Target, a lipoyl-binding domain-containing protein from unclassified Chloroflexota: MPSNGHTFFPTELYYDSATHVWVRHEGNTVTIGLDALGLESLGDMAYLSLQAVGFPAQRGESVGTVEAAKMVGDLIAPVSGAITTRNEEVLRDPGLINRDPYGEGWILQITASHWERESAELVHGAGLKAWADSEIERYRSQGWIE

Starting binder, a 71-residue minibinder: SEEERETIVNYLRLIAFILTAAVENAMEAAEEGEPLEEALERHLREALRDIEEALRRMLREIERIRERLRQ

Predicted complex (target, then binder):
Amino acid sequence: MPSNGHTFFPTELYYDSATHVWVRHEGNTVTIGLDALGLESLGDMAYLSLQAVGFPAQRGESVGTVEAAKMVGDLIAPVSGAITTRNEEVLRDPGLINRDPYGEGWILQITASHWERESAELVHGAGLKAWADSEIERYRSQGWIE
Amino acid sequence: SEEERETIVNYLRLIAFILTAAVENAMEAAEEGEPLEEALERHLREALRDIEEALRRMLREIERIRERLRQ
């Protein structure tokens, strides 16, 4: 059974279309991680460095770096806020991100300062399926998935 | 140490941020149609819970510093 094309975009989450960072919104806090399709282009996670608790970031700014088998890049804040919690399990075992991206592979929690305004820039709800289908085809055409 | 001091100061900054963010989020919800008093109560109640957790973590860091200084 091929793992590519099993784009598991849980329908309750928000997604930053440019970075494939998923967002779970609960009260004033968001939890973020990397979505399953984005992880196909990165490959197996080898190393993760995160900014400290209390670090303020604006949407689009780096909150850490990831080194994976296929690529090195930044973890980009999908919403403005301050880091509330870092997932210490993922820092010790970055591969957890690949094994359980929407569960124990979460990466940061952020106190969001402009959720209502900035969530409008994220993909969710009725638009999710069309976006996901388009991204799967784009990744397939680029060779990241079969 | 300087790292220990920075850690404590960052928790204080986070606490202040949590309060500010709650008000910002409540005002944005009100602009989208939620009654302002309802939005403020909801977001500030959440902020108080988040602050309690942040304080708990900060106190743990202070205790770690106390234990280090005793050695």
């Amino acid at each position: 059974m091929p793992s590519n094309g099993h784009t598991f975009f849980p329908t309750e989450l928000y997604y930053d279309s440019a970075t494939h960072v998923w967002v779970r919104h609960e009260g004033n806090t968001v939890t973020i991680g990397l979505d399953a399709l984005g992880l196909e282009s990165l490959g197996d996670m080898a190393y993760l460095s995160l900014q400290a608790v209390g670090f303020p970031a604006q949407r689009g700014e780096s909150v850490g770096t990831v080194e994976a088998a296929k690529m090195v890049g930044d973890l980009i804040a999908p919403v403005s806020g301050a880091i509330t919690t870092r997932n210490e399990e993922v820092l010790r075992d970055p591969g957890l991100i690949n094994r359980d991206p929407y569960g124990e592979g979460w990466i940061l929690q952020i106190t969001a300062s402009h959720w209502e305004r900035e969530s409008a820039e994220l993909v969710h709800g009725a638009g999710l399926k069309a976006w996901a289908d388009s991204e799967i085809e784009r990744y397939r055409s680029q060779g990241w998935i079969e | 140490s300087e790292e220990e001091r920075e850690t404590i100061v960052n928790y204080l900054r986070l606490i202040a941020f949590i309060l500010t963010a709650a008000v910002e989020n409540a005002m944005e919800a009100a602009e989208e149609g939620e009654p302002l008093e309802e939005a403020l109560e909801r977001h500030l109640r959440e902020a108080l819970r988040d602050i309690e957790e942040a304080l708990r973590r900060m106190l743990r860091e202070i205790e770690r510093i106390r234990e280090r200084l005793r050695q």

The site is made mostly of strands and loops. The binder's first helix runs from target V53, past G81, A82, T84 and T111, to the stretch from A112 to R117. Its second helix meets target G27, N28, T84 and T85. All structures and binding effects here are computed, not measured, and may be mistaken.

## Position 21

What does swapping A to E at position 21 do?

Prediction: Computed binding goes down sharply. In the first helix, A21 rests against target S113, whereas the E21 design has no reliable bound arrangement. The spot probably lacks room for a longer, charged side chain.

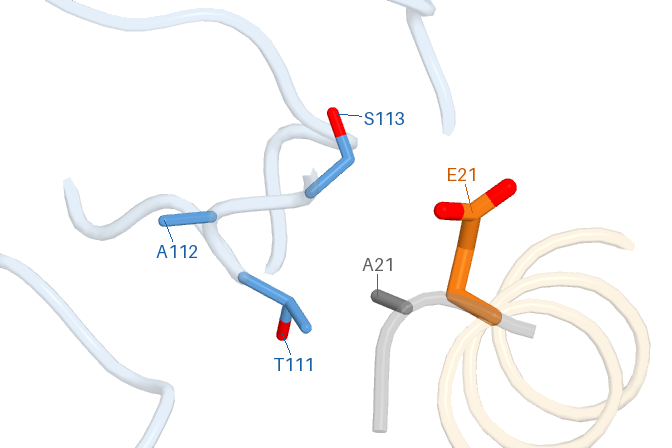
A to E at position 21 near target T111, A112 and S113, with the old side chain gray, the new one orange and target residues blue. The close-ups each come from a single predicted structure, whose polar contacts are dashed; a bond that most other predictions lack is treated as absent in the text.

## Position 46

How does E to D at position 46 fare?

Prediction: The score is essentially unchanged, and the starting design stays the current lead. In the second helix, E46 lies against target G27, while the shorter D46 only grazes G27 and N28. Binder E28 also loses its hydrogen bond to the target R117 backbone, at no evident cost.

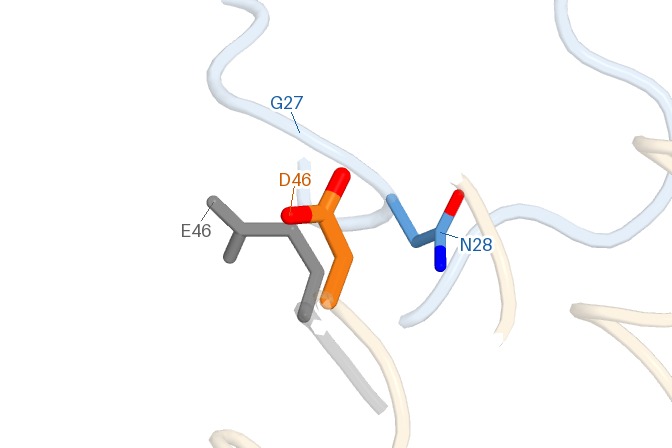
E to D at position 46, beside target G27 and N28.

## Position 28

What follows from E to Y at position 28?

Prediction: Predicted affinity decreases. Binder E28 hydrogen-bonds to target H114 and the R117 backbone, and forms a salt bridge with R117. The uncharged Y28 merely leans on E116 and R117, and binder N25 loses its bond to the target W115 backbone. Ring contact seems a poor substitute for these polar links.

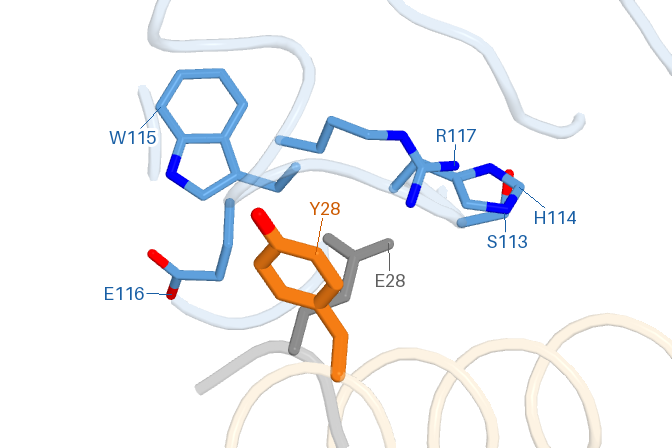
E to Y at position 28, with target S113 through R117.

## Position 69

Does L to R at position 69 matter?

Prediction: The design is superior by the score and becomes the current lead. Neither side chain, near the end of the second helix, keeps steady contact with the target, so the contacts do not explain the gain.

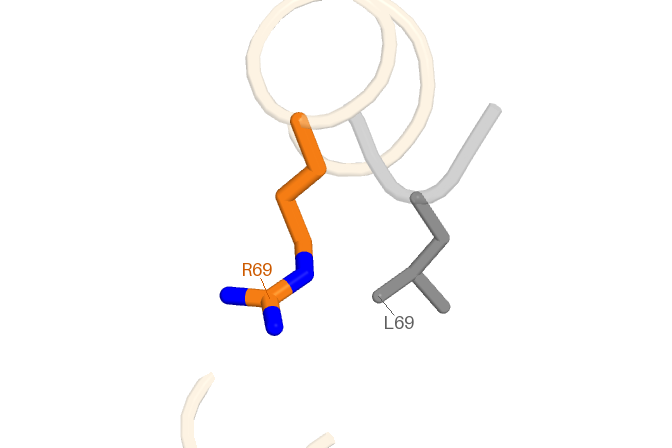
L to R at position 69, with the old binder laid onto the new pose and no target residue close enough to draw.

## Positions 21 and 25

What if A to E at position 21 accompanies N to K at position 25?

Prediction: The pair is expected to hurt badly. In the current lead, A21 meets target S113 and N25 hydrogen-bonds to the backbone of A112 and W115. The new design has no dependable pose. E21 already did this alone, so the effect of K25 is unknown.

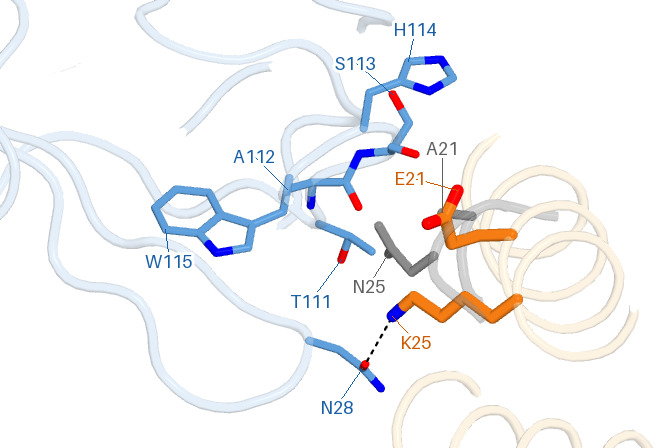
A to E at position 21 and N to K at position 25, near target N28 and T111 through W115.

## Positions 11 and 46

How about Y to H at position 11 with E to P at position 46?

Prediction: Computed binding goes down a long way. The first-helix contact between Y11 and target V53 is lost. In the current lead, E46 hydrogen-bonds to the side chain and backbone of target N28, but P46 only touches G27. Binder E24 also leaves target H114. Proline may disturb the helix, though either swap could contribute.

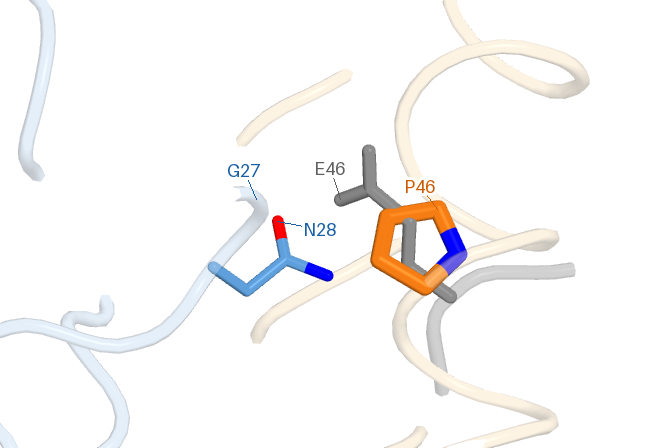
E to P at position 46, beside target G27 and N28.

## Positions 28 and 46

What comes of E to L at position 28 plus E to A at position 46?

Prediction: This design is far inferior by the score. L28 has no steady target contact, giving up the links to H114 and R117, and A46 just brushes target N28. Neither side chain can hydrogen-bond, which plausibly loosens both helices, but their shares cannot be separated.

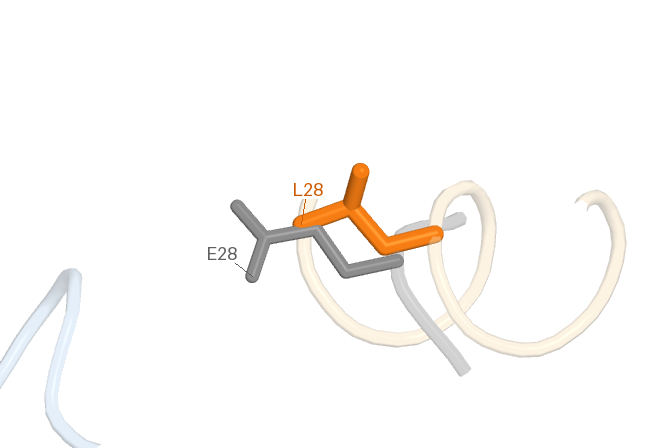
E to L at position 28, with the old binder laid onto the new pose and no target residue near enough to show.

## Position 28 again

What happens with E to D at position 28?

Prediction: Predicted affinity increases, making this the current lead. D28 keeps the hydrogen bond to target H114 and the salt bridge with R117, while shedding the glutamate's other contacts. A shorter acid has less flexibility to lose on binding, which may favor it here.

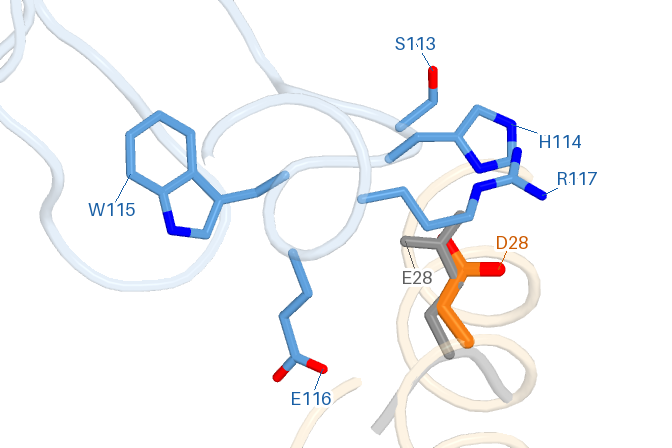
E to D at position 28, with target S113 through R117.

## Positions 11 and 57

What is the effect of Y to H at position 11 with R to Q at position 57?

Prediction: These swaps are expected to hurt. Y11 sits against target V53 and, in the second helix, R57 lies along target T85. The smaller H11 hardly reaches V53, and Q57 only skims T84 and T85. Reduced contact at either position could be responsible.

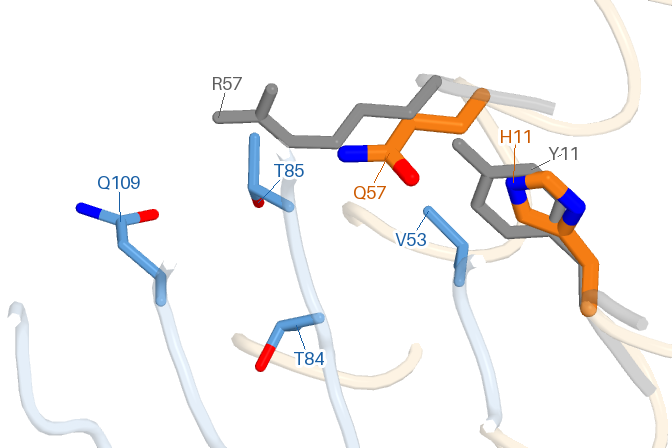
Y to H at position 11 and R to Q at position 57, with target V53, T84, T85 and Q109.

## Positions 11 and 18

And Y to H at position 11 with I to T at position 18?

Prediction: Computed binding goes down steeply. H11 loses steady contact with target V53, and T18 keeps only a trace of I18's contact with target T111. Both side chains become smaller and more polar, probably thinning the first helix's nonpolar face.

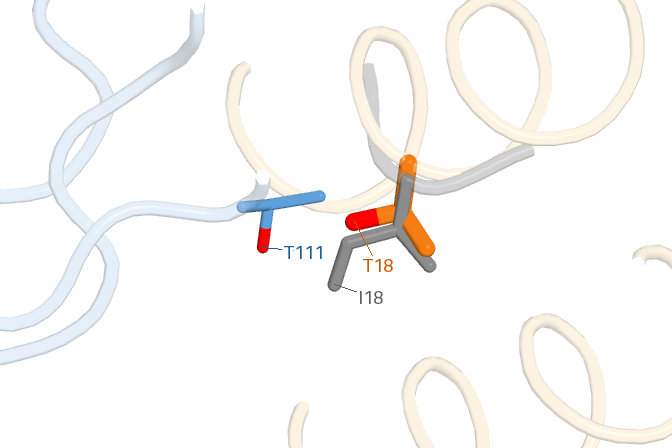
I to T at position 18, next to target T111.

## Position 11

What does Y to H at position 11 do by itself?

Prediction: The design is inferior by the score. Here H11 still rests on target V53, as Y11 does, so touching it is apparently not enough. Tyrosine's larger ring may cover the valine better. This swap could account for part of the losses in the pairs containing it.

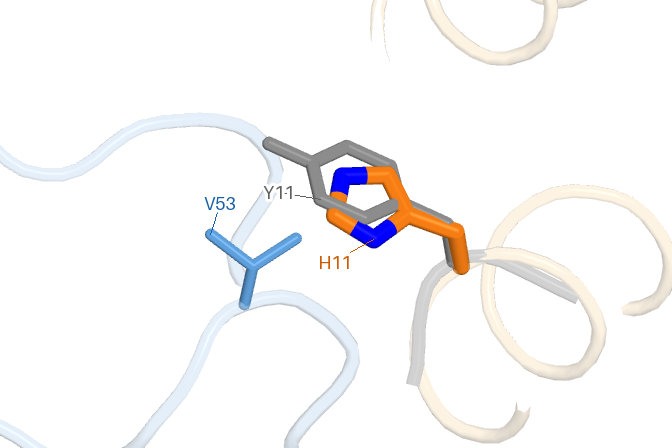
Y to H at position 11, next to target V53.

## Position 17

How does F to D at position 17 turn out?

Prediction: Predicted affinity decreases greatly. F17 spreads over target G81, A82, T111 and S113, while D17 reaches only A82. Binder Y11 leaves target V53, and new contacts from binder E24 and N25 to S113 do not compensate. This uncharged patch seems to suit a broad ring much better than a small acid.

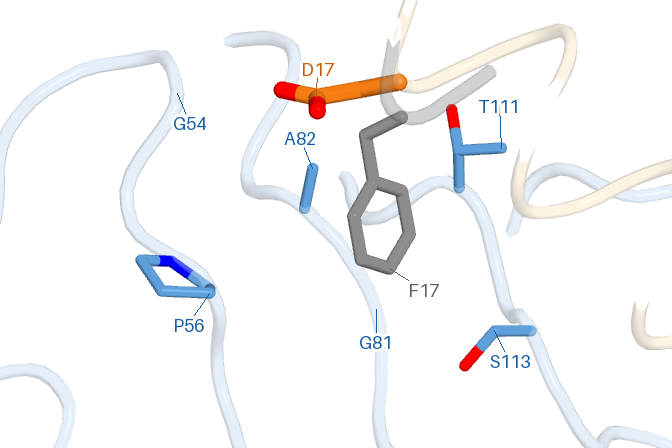
F to D at position 17, among target G54, P56, G81, A82, T111 and S113.

## Positions 43 and 50

What about H to Q at position 43 with D to N at position 50?

Prediction: Computed binding goes up, and the current lead takes on both second-helix swaps. Q43 hydrogen-bonds to target N28, as H43 did. D50 lightly touched target N28 and T29, and N50 grazes only T29. Binder F17 loses contact with target T111. These changes do not explain the gain, and neither swap can be credited alone.

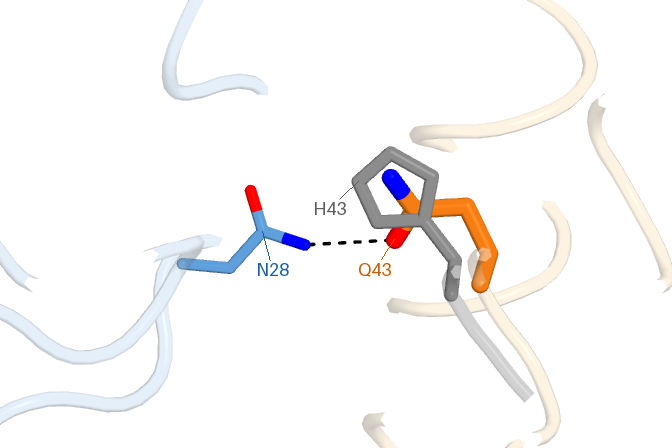
H to Q at position 43, beside target N28.

## Positions 11 and 14

What results from Y to F at position 11 and L to R at position 14?

Prediction: The design is much inferior by the score. In the current lead, Y11 meets target V53 and L14 nestles against V53 and T84, but the variant has no trustworthy placement. A charge in leucine's place is the likelier cause, although F11 is not tested separately.

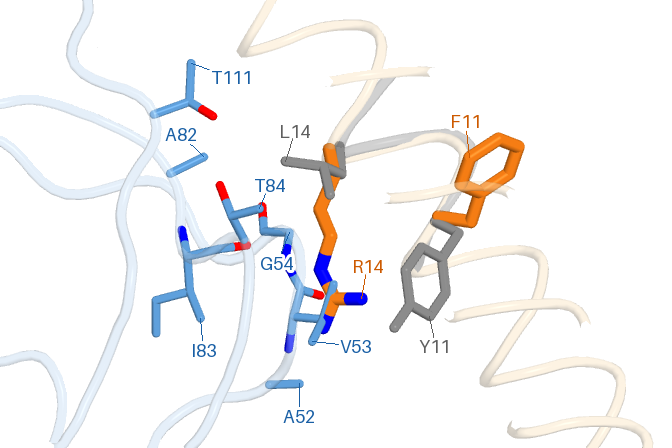
Y to F at position 11 and L to R at position 14, laid onto the earlier pose near target V53, A82, T84 and T111.

## Positions 14 and 25

How do L to Y at position 14 and N to F at position 25 fare together?

Prediction: They are expected to hurt severely. No convincing complex emerges. Y14 may crowd the space leucine fills by target V53 and T84, and F25's side chain cannot make asparagine's hydrogen bonds to the A112 and W115 backbone. Either might be enough.

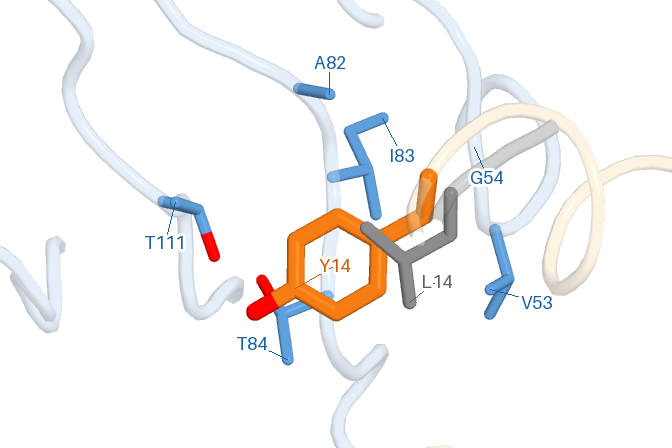
L to Y at position 14, laid onto the earlier pose near target V53, A82, T84 and T111.

## Back to position 28

What does D to E at position 28 do in the current lead?

Prediction: Computed binding goes down. E28 retains the hydrogen bond to target H114 and the salt bridge with R117, and adds contact with H114, while binder F17 regains target T111. Extra contact brings no benefit, consistent with the earlier preference for the shorter acid.

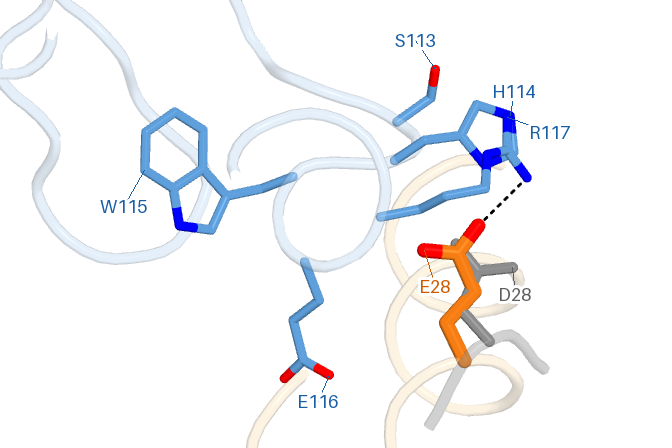
D to E at position 28, with target S113 through R117.

## Position 14

What is the result of L to K at position 14?

Prediction: Predicted affinity decreases drastically. L14 fits against target V53 and T84, whereas K14 leaves the binder without a well-defined pose. Along with the designs carrying R14 and Y14, this suggests a need for a compact, nonpolar side chain.

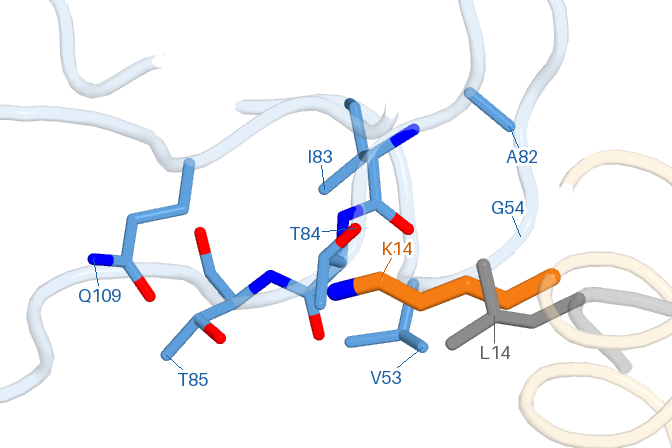
L to K at position 14, laid onto the earlier pose near target V53, A82, T84 and T85.

## Another swap at position 28

How does D to V at position 28 compare?

Prediction: It is expected to hurt considerably. V28 loses aspartate's links to target H114 and R117. Nearby, binder A21 leaves S113, E24 leaves H114, and N25 loses its bond to A112. New contacts from binder F17 to target T111 and binder N25 to target N28 do not make up for this. The acid appears to anchor this end of the helix.

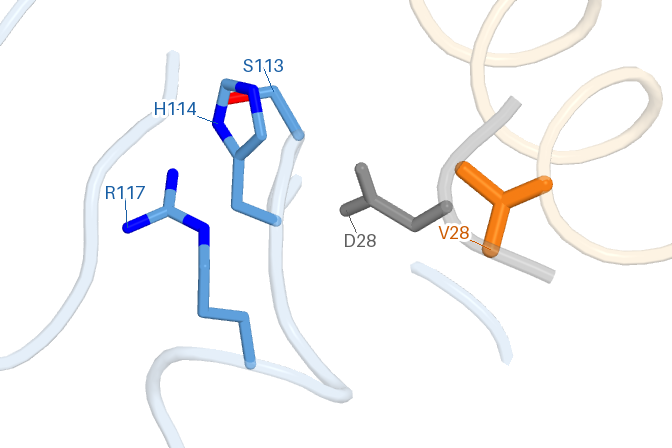
D to V at position 28, with target S113, H114 and R117.

## Position 18

What happens on swapping I to Y at position 18?

Prediction: Computed binding goes down markedly. I18 sits against target T111, but with Y18 the binder cannot be placed reliably. The ring is probably too bulky for the space.

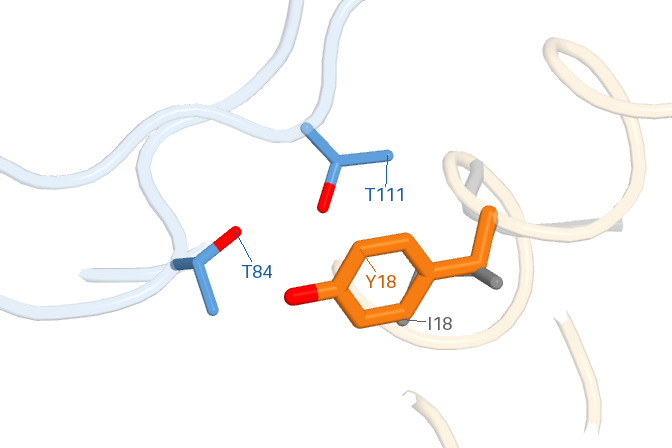
I to Y at position 18, laid onto the earlier pose near target T84 and T111.

## The overall picture

The best design carries E to D at position 28, H to Q at position 43, D to N at position 50 and L to R at position 69. It is far superior to the start by the score, and its predicted interface is confident.

Final binder: SEEERETIVNYLRLIAFILTAAVENAMDAAEEGEPLEEALERQLREALRNIEEALRRMLREIERIRERRRQ

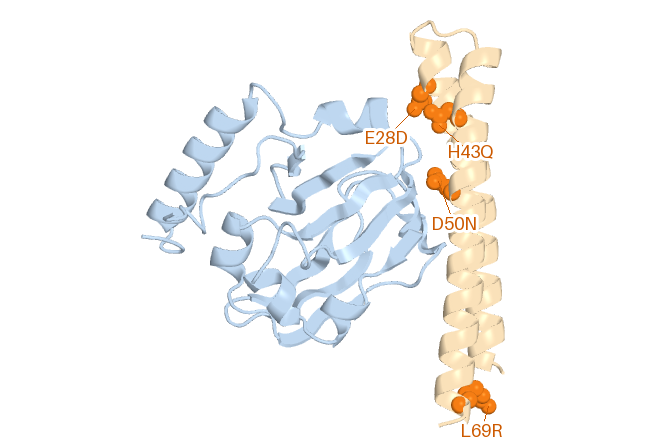
The whole final complex, with the target pale blue, the binder pale orange and side chains that differ from the start as orange spheres.

The predictions favor a closely fitted, largely nonpolar face on the binder's first helix. That means a large ring at 11 against target V53, leucine at 14 by V53 and T84, phenylalanine at 17 over P56, G81, A82 and S113, isoleucine at 18 on T111, and small alanine at 21 against S113.

Farther along, they favor polar partners: binder N25 for the backbone of target A112 and W115, and an acid at 28, preferably aspartate, for H114 and R117. On the second helix, Q43 and E46 hydrogen-bond to target N28 and R57 lies against T85, though the evidence for each is less direct.

The predictions argue against charge at 14, 17 or 21, a bulky ring at 18, histidine at 11, and uncharged replacements for the acid at 28.